# Editing an antibody Fv against a RelE/ParE family toxin

The target was a type II toxin-antitoxin system RelE/ParE family toxin from Acidobacteriota.

Target sequence (residues cited without a prefix): MRDHRVEPTDKALVDAGEAYFWINEQSEGIALRWYEGLLKAFRSLEKNPLRCPLAPESAFFEEEIRQLIYGKYRILFTVEGETVFVLRVRHGAQDYLKLEENDTTEE

Starting Fv (heavy chain H: and light chain L:, each numbered sequentially): VH: EVQLVESGGGLVQPGGSLRLSCAASGFTVSSYVMHWVRQAPGKGLEWVAYITISKGATSYADSVKGRFTISADTSKNTAYLQMNSLRAEDTAVYYCARLRKLTALELAQGISGAFDYWGQGTLVTVSS VL: DIQMTQSPSSLSASVGDRVTITCRASQSIENALAWYQQKPGKAPKLLIYSASRLQSGVPSRFSGSRSGTDFTLTISSLQPEDFATYYCQQLFDVPFTFGQGTKVEIK

Predicted starting complex, target first:
């Protein structure tokens, strides 16, 4: 089985930091555990990243944009050759184009 | 070249129905998010609806929800707006528009889309 | 819904003038703002996307900028063909609302 290199973009890391900050306002212990789990979710994409379905908004993009659900967050990524580019980390209610009616599946 | 041509506008009485068509050439409608935007005479632009044809996902402005239905026929490369229970305030020029596709790099840079191509519009008049 | 407050509603200017038009979002929309030009009897034409990026084929005298929730369209030296109505639009969340428009008229 071929491993992929997982490369978070700067924007994905900023997204993760903003989510961490928001969660930390609620509870510091929860935020740290959440962040550690997020990093494990990123690493899980080293193997079989195509198991993850296309994101609902993938039609808005030239490339196939896939998502990995992590709690209430969506890890948006694309696969290019042997590299997984983690593009964004978005809360399920955040969207450039909001998903309405019948687009709320957890995948 | 990319072109969008609306048709199906006309005069209709309140409570009536019309179906607008948006015929596309130069691209495949199923590869894009298609929108309808309207403009009442002498007024500003109002977003009406979109469809992501590949997923069948739709969204509507509150002012038309329950009365208008957006759809597409990929074999004809055409999007449609079915308008029912028409009211005087629905009088407008109706435009179809295409949402510019983004790259993965643009998504990672936080770049957003816009409507890069518009049709010429078709006039709908709802009057007694 | 996100309100887009555009100002001024109209302005009079001479060829060669510098023109600025502003649009304020009622909440953060990041860079999800487009500017359009519309001449009487014609469809809108895209000028600026993503707050500041110039659409292909649009003259370089047009520029866009963002400061927080305030967005500005600038025409550095007004030309005869620039007399038109200008609209901003947010593409952050449905409904994708427009500003009310700014009519630029000859002085």
């Amino acid at each position: 089985m071929r491993d992929h290199r997982v490369e978070p973009t700067d924007k994905a890391l900023v997204d993760a930091g903003e989510a961490y900050f928001w969660i930390n306002e609620q509870s510091e212990g929860i935020a740290l555990r959440w962040y550690e789990g997020l990093l494990k979710a990123f690493r899980s994409l080293e193997k079989n990243p195509l198991r993850c379905p296309l994101a609902p908004e993938s039609a808005f993009f030239e490339e196939e944009i896939r998502q990995l659900i992590y709690g209430k967050y969506r890890i948006l990524f694309t696969v290019e050759g042997e590299t997984v580019f983690v593009l964004r980390v978005r809360h399920g209610a955040q969207d450039y184009l909001k998903l309405e009616e019948n687009d709320t599946t957890e995948e | 070249e990319v072109q969008l041509v609306e048709s199906g506008g006309g005069l209709v009485q309140p409570g009536g129905s019309l179906r607008l068509s948006c015929a596309a050439s130069g691209f495949t409608v199923s590869s894009y998010v298609m929108h309808w935007v309207r403009q009442a005479p002498g007024k500003g632009l109002e977003w009406v609806a979109y469809i992501t044809i590949s997923k069948g996902a739709t969204s509507y402005a509150d002012s038309v929800k329950g009365r208008f239905t957006i759809s597409a026929d990929t074999s004809k490369n055409t999007a449609y707006l079915q308008m029912n229970s028409l009211r005087a305030e629905d009088t407008a020029v109706y435009y179809c528009a295409r949402l510019r596709k983004l790259t993965a790099l643009e998504l990672a840079q936080g770049i957003s889309g816009a409507f890069d191509y518009w049709g010429q519009g078709t006039l709908v008049t709802v009057s007694s | 819904d996100i309100q887009m407050t555009q100002s001024p509603s109209s302005l009079s200017a001479s060829v060669g003038d510098r023109v600025t038009i502003t649009c304020r979002a009622s909440q953060s929309i990041e860079n999800a703002l487009a500017w359009y030009q519309q001449k009487p009897g014609k469809a809108p034409k895209l000028l600026i996307y993503s707050a500041s990026r110039l659409q292909s084929g649009v003259p370089s005298r047009f520029s866009g900028s963002r400061s927080g929730t305030d967005f500005t369209l600038t025409i550095s030296s007004l030309q005869p063909e620039d007399f038109a109505t200008y609209y901003c639009q947010q593409l952050f969340d449905v409904p994708f609302t427009f500003g009310q428009g700014t009519k630029v008229e000859i002085k």

Every structure and every effect on binding described here came from computation rather than experiment.

## Design 1: H:G110E

H:G110E left computed binding about level, so the starting Fv remained the baseline. The glycine, in CDR-H3, had only grazed target R88 and Y96, whereas glutamate packed against K11 and formed a salt bridge with it. Losses elsewhere may have cancelled that gain: the salt bridges from L:E30 to R90 and from L:D93 to K98 both disappeared.

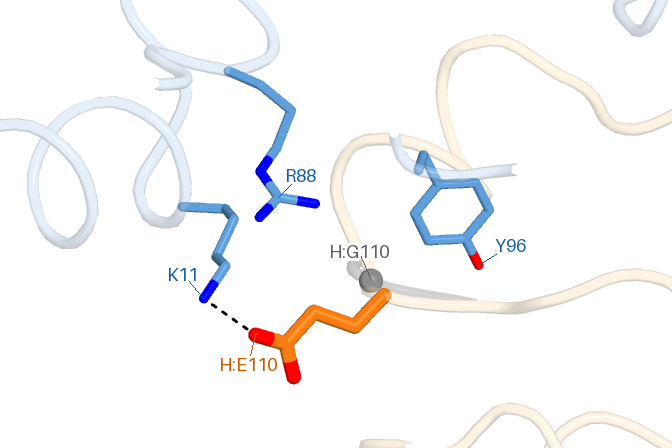
H:G110E with target K11, R88 and Y96; in the close-ups, old side chains are gray, new ones orange and target residues blue. In every panel, a dashed line is a polar contact in that particular model; only those that persist from model to model count as bonds in the text.

## Design 2: H:A108L + L:E30D

With H:A108L + L:E30D, computed binding went down sharply. In the baseline, H:A108 rested against target T9 and L87, and L:E30 in CDR-L1 paired with R90. The edited Fv could not be placed reliably. Leucine may have crowded its site, or the shorter aspartate may have fallen short of the arginine.

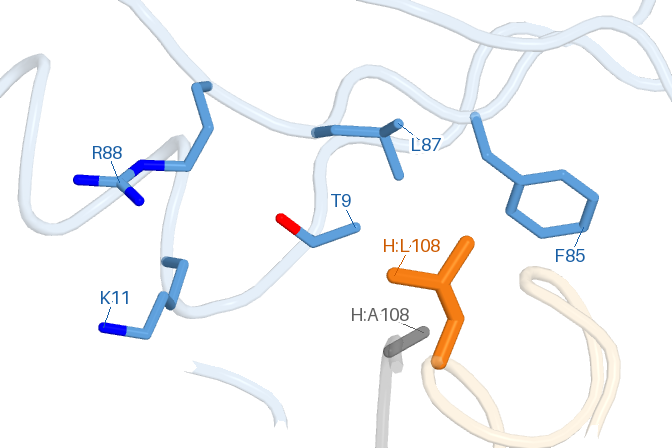
H:A108L with target T9, K11, F85, L87 and R88.

## Design 3: H:L107W + L:F92N + L:V94Y

The Fv carrying H:L107W + L:F92N + L:V94Y was expected to be a much weaker binder. H:L107 had nestled among target F61, I65, L87, R88 and Y96, while the two CDR-L3 residues made only glancing contact. That made the bulky tryptophan a plausible culprit, but no trustworthy complex emerged to check this against.

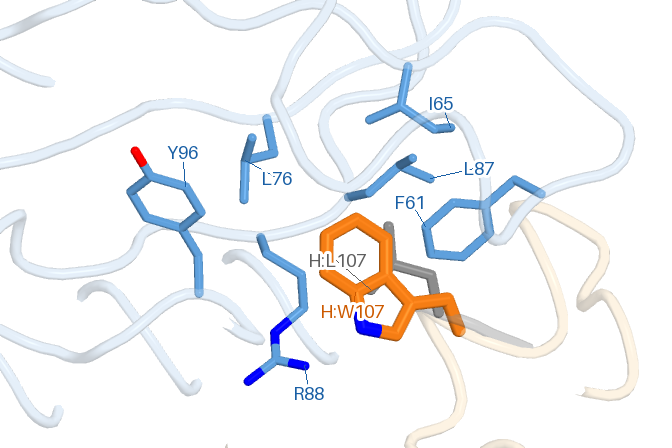
H:L107W with target F61, I65, L76, L87, R88 and Y96.

## Design 4: H:S59G + L:D93Y + L:F96G

H:S59G + L:D93Y + L:F96G sent computed binding down. Tyrosine at L:93 gave up the salt bridge to target K98 and lay against P56 and E57. Glycine at L:96 removed the ring that had packed against L97, and H:59 lost its faint contact with E100. The Fv shifted, with H:H35 meeting F60 in place of H:V33. The new contacts apparently did not repay the old ones.

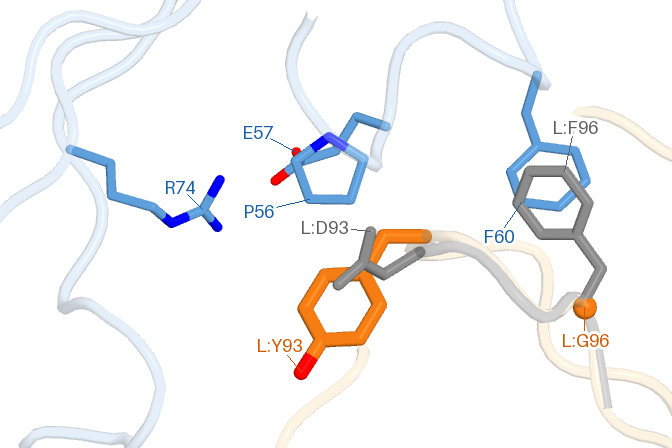
L:D93Y + L:F96G with target P56, E57, F60 and R74, the old binder overlaid on the new pose.

## Design 5: H:K55H + H:L102M + H:L107V

After H:K55H + H:L102M + H:L107V, computed binding fell steeply. H:K55 in CDR-H2 had merely brushed target P56, but both leucines were central: H:L102 made backbone hydrogen bonds with F60 and E62 and, like H:L107, leaned on F61. Reshaping both may have undone that packing, although the new complex was too uncertain to show it.

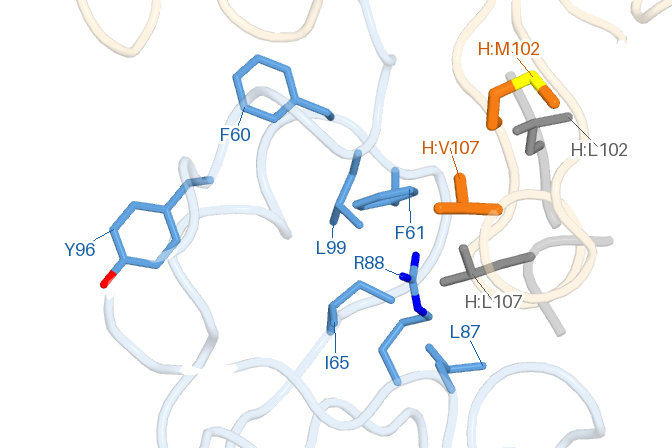
H:L102M + H:L107V with target F60, F61, I65, L87, R88, Y96 and L99.

## Design 6: H:G110D + L:D93Q

With H:G110D + L:D93Q, computed binding went up, and this design became the baseline. Aspartate at H:110 formed salt bridges with both target K11 and R88, where the longer glutamate of design 1 had engaged only K11. Glutamine at L:93 lost the K98 salt bridge and found no lasting partner. An acid shared between two basic residues was the likelier source of the gain, though neither edit was tested alone.

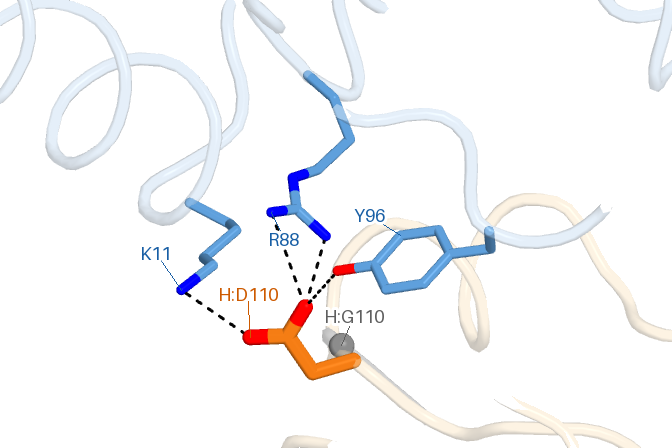
H:G110D with target K11, R88 and Y96.

## Design 7: H:T103Y

The single edit H:T103Y raised computed binding greatly and was carried into the baseline. Threonine had skimmed target F61, E62 and E63, whereas tyrosine packed against both glutamates, probably because its broad ring could cover their carbon stems. H:Y50 and H:L102 also gained packing against F60, and H:K55 against A59. Together these changes seemed to outweigh the losses, which included the backbone hydrogen bond from H:L102 to F60.

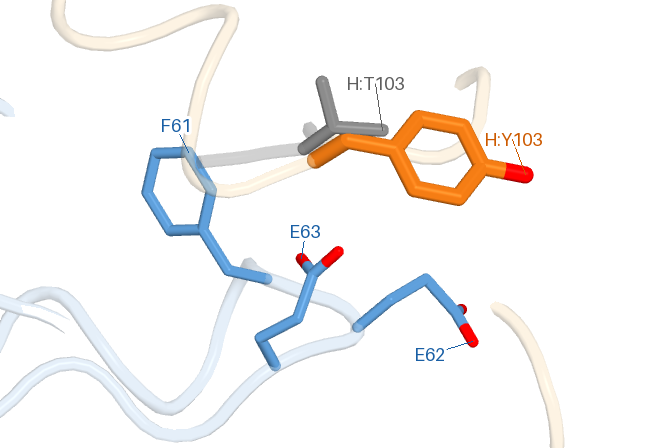
H:T103Y with target F61, E62 and E63.

## Design 8: H:L107Y + H:A108G + L:L91M

H:L107Y + H:A108G + L:L91M made little difference to computed binding, and the baseline stood. Tyrosine kept most of leucine's partners, lost target L87, reached L76 and hydrogen-bonded to E57. Glycine at H:108 traded packing on T9 and L87 for a backbone hydrogen bond to T9, while L:91 stayed at the fringe. A ring could therefore fit at H:107, at least alongside these edits.

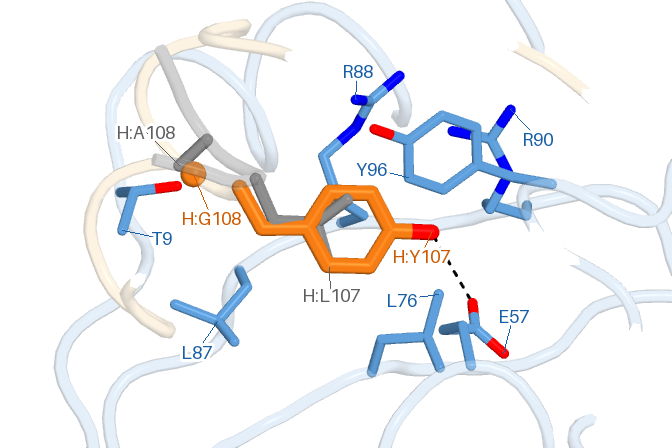
H:L107Y + H:A108G with target T9, E57, L76, L87, R88, R90 and Y96.

## Design 9: H:A104W + H:L107Y

H:A104W + H:L107Y was expected to give a far weaker binder. Tryptophan kept alanine's contacts with target E63 and T78 and added E80, F85 and L87. However, the Fv shifted, and tyrosine at H:107 lacked leucine's contacts with I65 and Y96, as well as the E57 hydrogen bond of design 8. The H:K65 salt bridge to E100 also broke. Enlarging two nearby residues may have displaced the loop despite the added local contact.

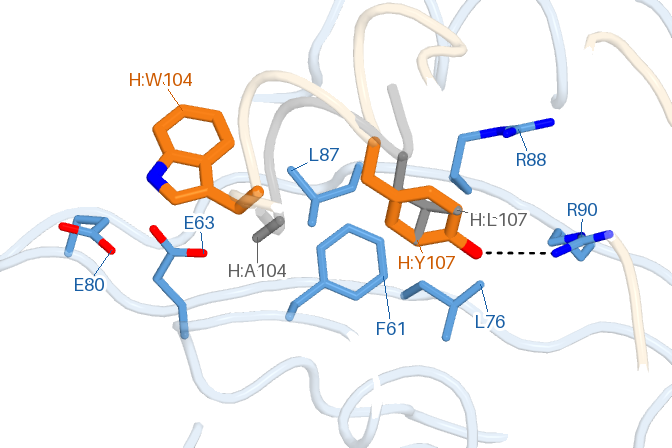
H:A104W + H:L107Y with target F61, E63, L76, E80, L87, R88 and R90.

## Design 10: H:L99M + H:K101L + H:Y103T

Under H:L99M + H:K101L + H:Y103T, computed binding went up, and all three edits entered the baseline. Methionine at H:99 packed against target F60, which leucine had hardly reached in the previous baseline. Leucine at H:101 exchanged lysine's E62 salt bridge for contact with F60 and F61. Restoring threonine at H:103 surrendered the tyrosine's packing.

The Fv also moved, letting H:T52 and H:K55 hydrogen-bond to the backbone of A59 and E63, respectively. Hydrophobic cover for the two phenylalanines plausibly drove the gain, but whether removing the tyrosine helped or hurt remained unresolved.

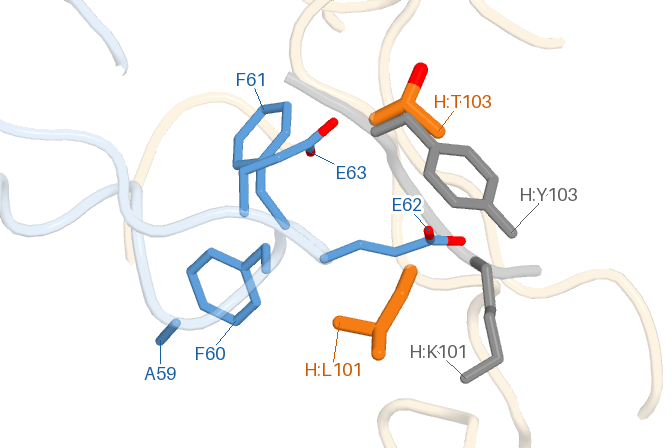
H:K101L + H:Y103T with target A59, F60, F61, E62 and E63.

## Design 11: H:L101R + H:D110W

H:L101R + H:D110W drove computed binding far down. Arginine at H:101 only grazed the phenylalanines that leucine had covered. Tryptophan at H:110 lay against target K11 and R88 but could not replace the salt bridges. Both edits looked mismatched, one bringing charge to a hydrophobic patch and the other removing it from a charged site.

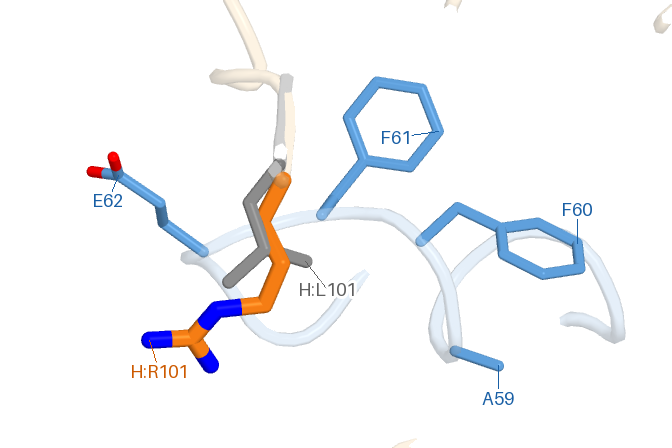
H:L101R with target A59, F60, F61 and E62.

## Design 12: H:L102I + H:D110F

The design with H:L102I + H:D110F was expected to be a much weaker binder. Isoleucine preserved the backbone hydrogen bonds to target F60 and E62 and the contact with F61. Phenylalanine at H:110 still touched K11, but both salt bridges vanished. As in design 11, suspicion fell on the missing acid, although both designs also carried a second edit and lost H:A108's contact with T9.

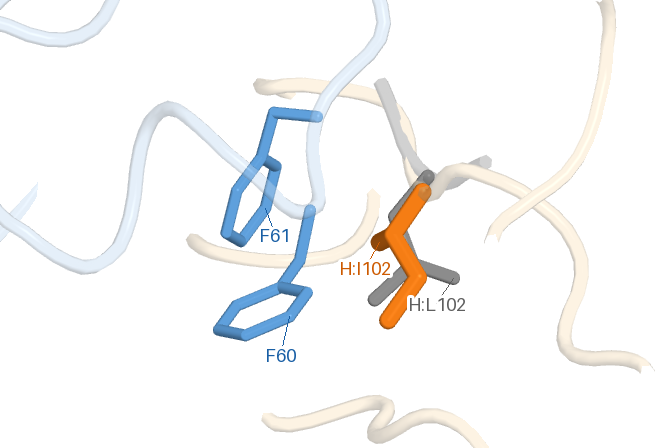
H:L102I with target F60 and F61.

## Design 13: H:L107R

With H:L107R alone, computed binding dropped heavily. Leucine had packed against target F61, L87 and R88, with a backbone hydrogen bond to R88. Arginine retained only the F61 packing and brought its positive charge close to R88 and R90. Repulsion probably unsettled the loop, since H:A104, H:A108 and H:D110 lost packing too.

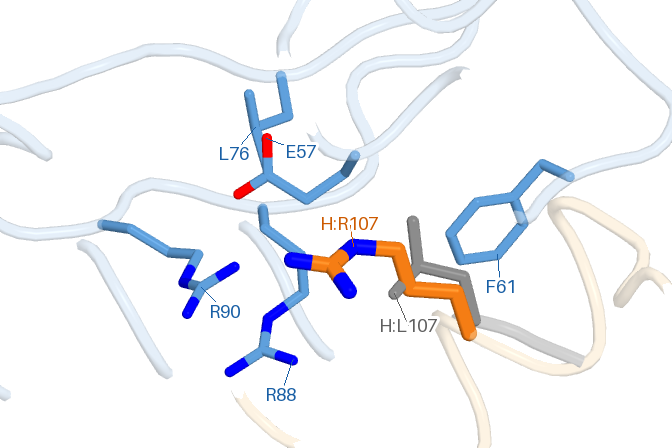
H:L107R with target E57, F61, L76, R88 and R90, the old binder overlaid on the new pose.

## Design 14: H:L107I

H:L107I lowered computed binding, leaving the baseline unchanged. Isoleucine met the same target residues as leucine and kept the backbone hydrogen bond to R88, while H:D110 lost its packing against K11. These contacts did not fully explain the drop; branching nearer the backbone may have fitted less well.

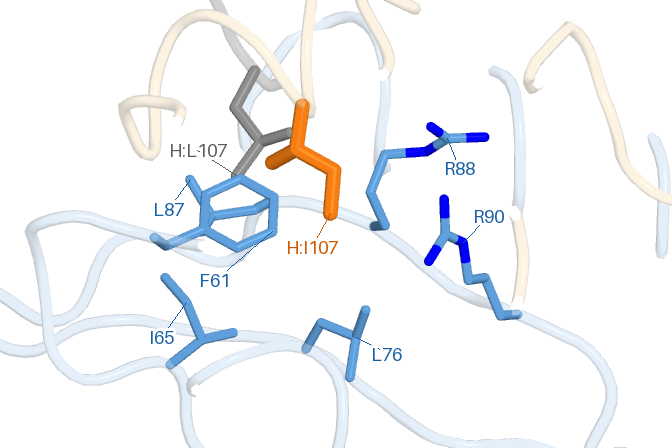
H:L107I with target F61, I65, L76, L87, R88 and R90.

## The best design and what the target wants

Design 10 was the best overall and was expected to be a much stronger binder than the starting Fv, from which it differed by H:L99M + H:K101L + H:G110D + L:D93Q.

Final sequence: VH: EVQLVESGGGLVQPGGSLRLSCAASGFTVSSYVMHWVRQAPGKGLEWVAYITISKGATSYADSVKGRFTISADTSKNTAYLQMNSLRAEDTAVYYCARMRLLTALELAQDISGAFDYWGQGTLVTVSS VL: DIQMTQSPSSLSASVGDRVTITCRASQSIENALAWYQQKPGKAPKLLIYSASRLQSGVPSRFSGSRSGTDFTLTISSLQPEDFATYYCQQLFQVPFTFGQGTKVEIK

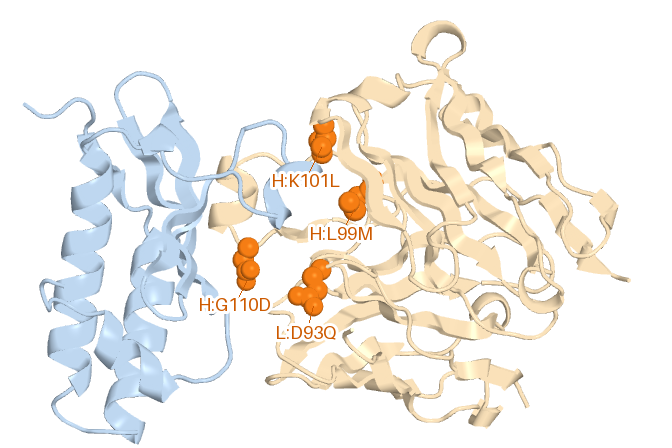
The final complex, with the target pale blue, the binder pale orange and side chains that differ from the start as orange spheres.

The predictions favored a hydrophobic wrap around target F60 and F61, built from H:M99, H:L101 and H:L102 with help from H:V33, H:Y50 and L:F96. Hydrogen bonds from H:T52, H:K55 and the H:L102 backbone held the target's main chain along the same stretch. Tyrosine at H:103 helped greatly on its own, but was never combined with H:M99 and H:L101.

At the basic patch, the predictions favored acids: aspartate at H:110 for K11 and R88, and glutamate at L:30 for R88 and R90. Leucine suited H:107, against F61, L87 and R88, and nothing tried there bettered it.

The clearest things to avoid were arginine and, less severely, isoleucine at H:107. With less certainty, because the edits came in groups, the predictions also disfavored aromatics at H:110, arginine at H:101, extra bulk at H:104 or H:108, and loss of the L:F96 ring.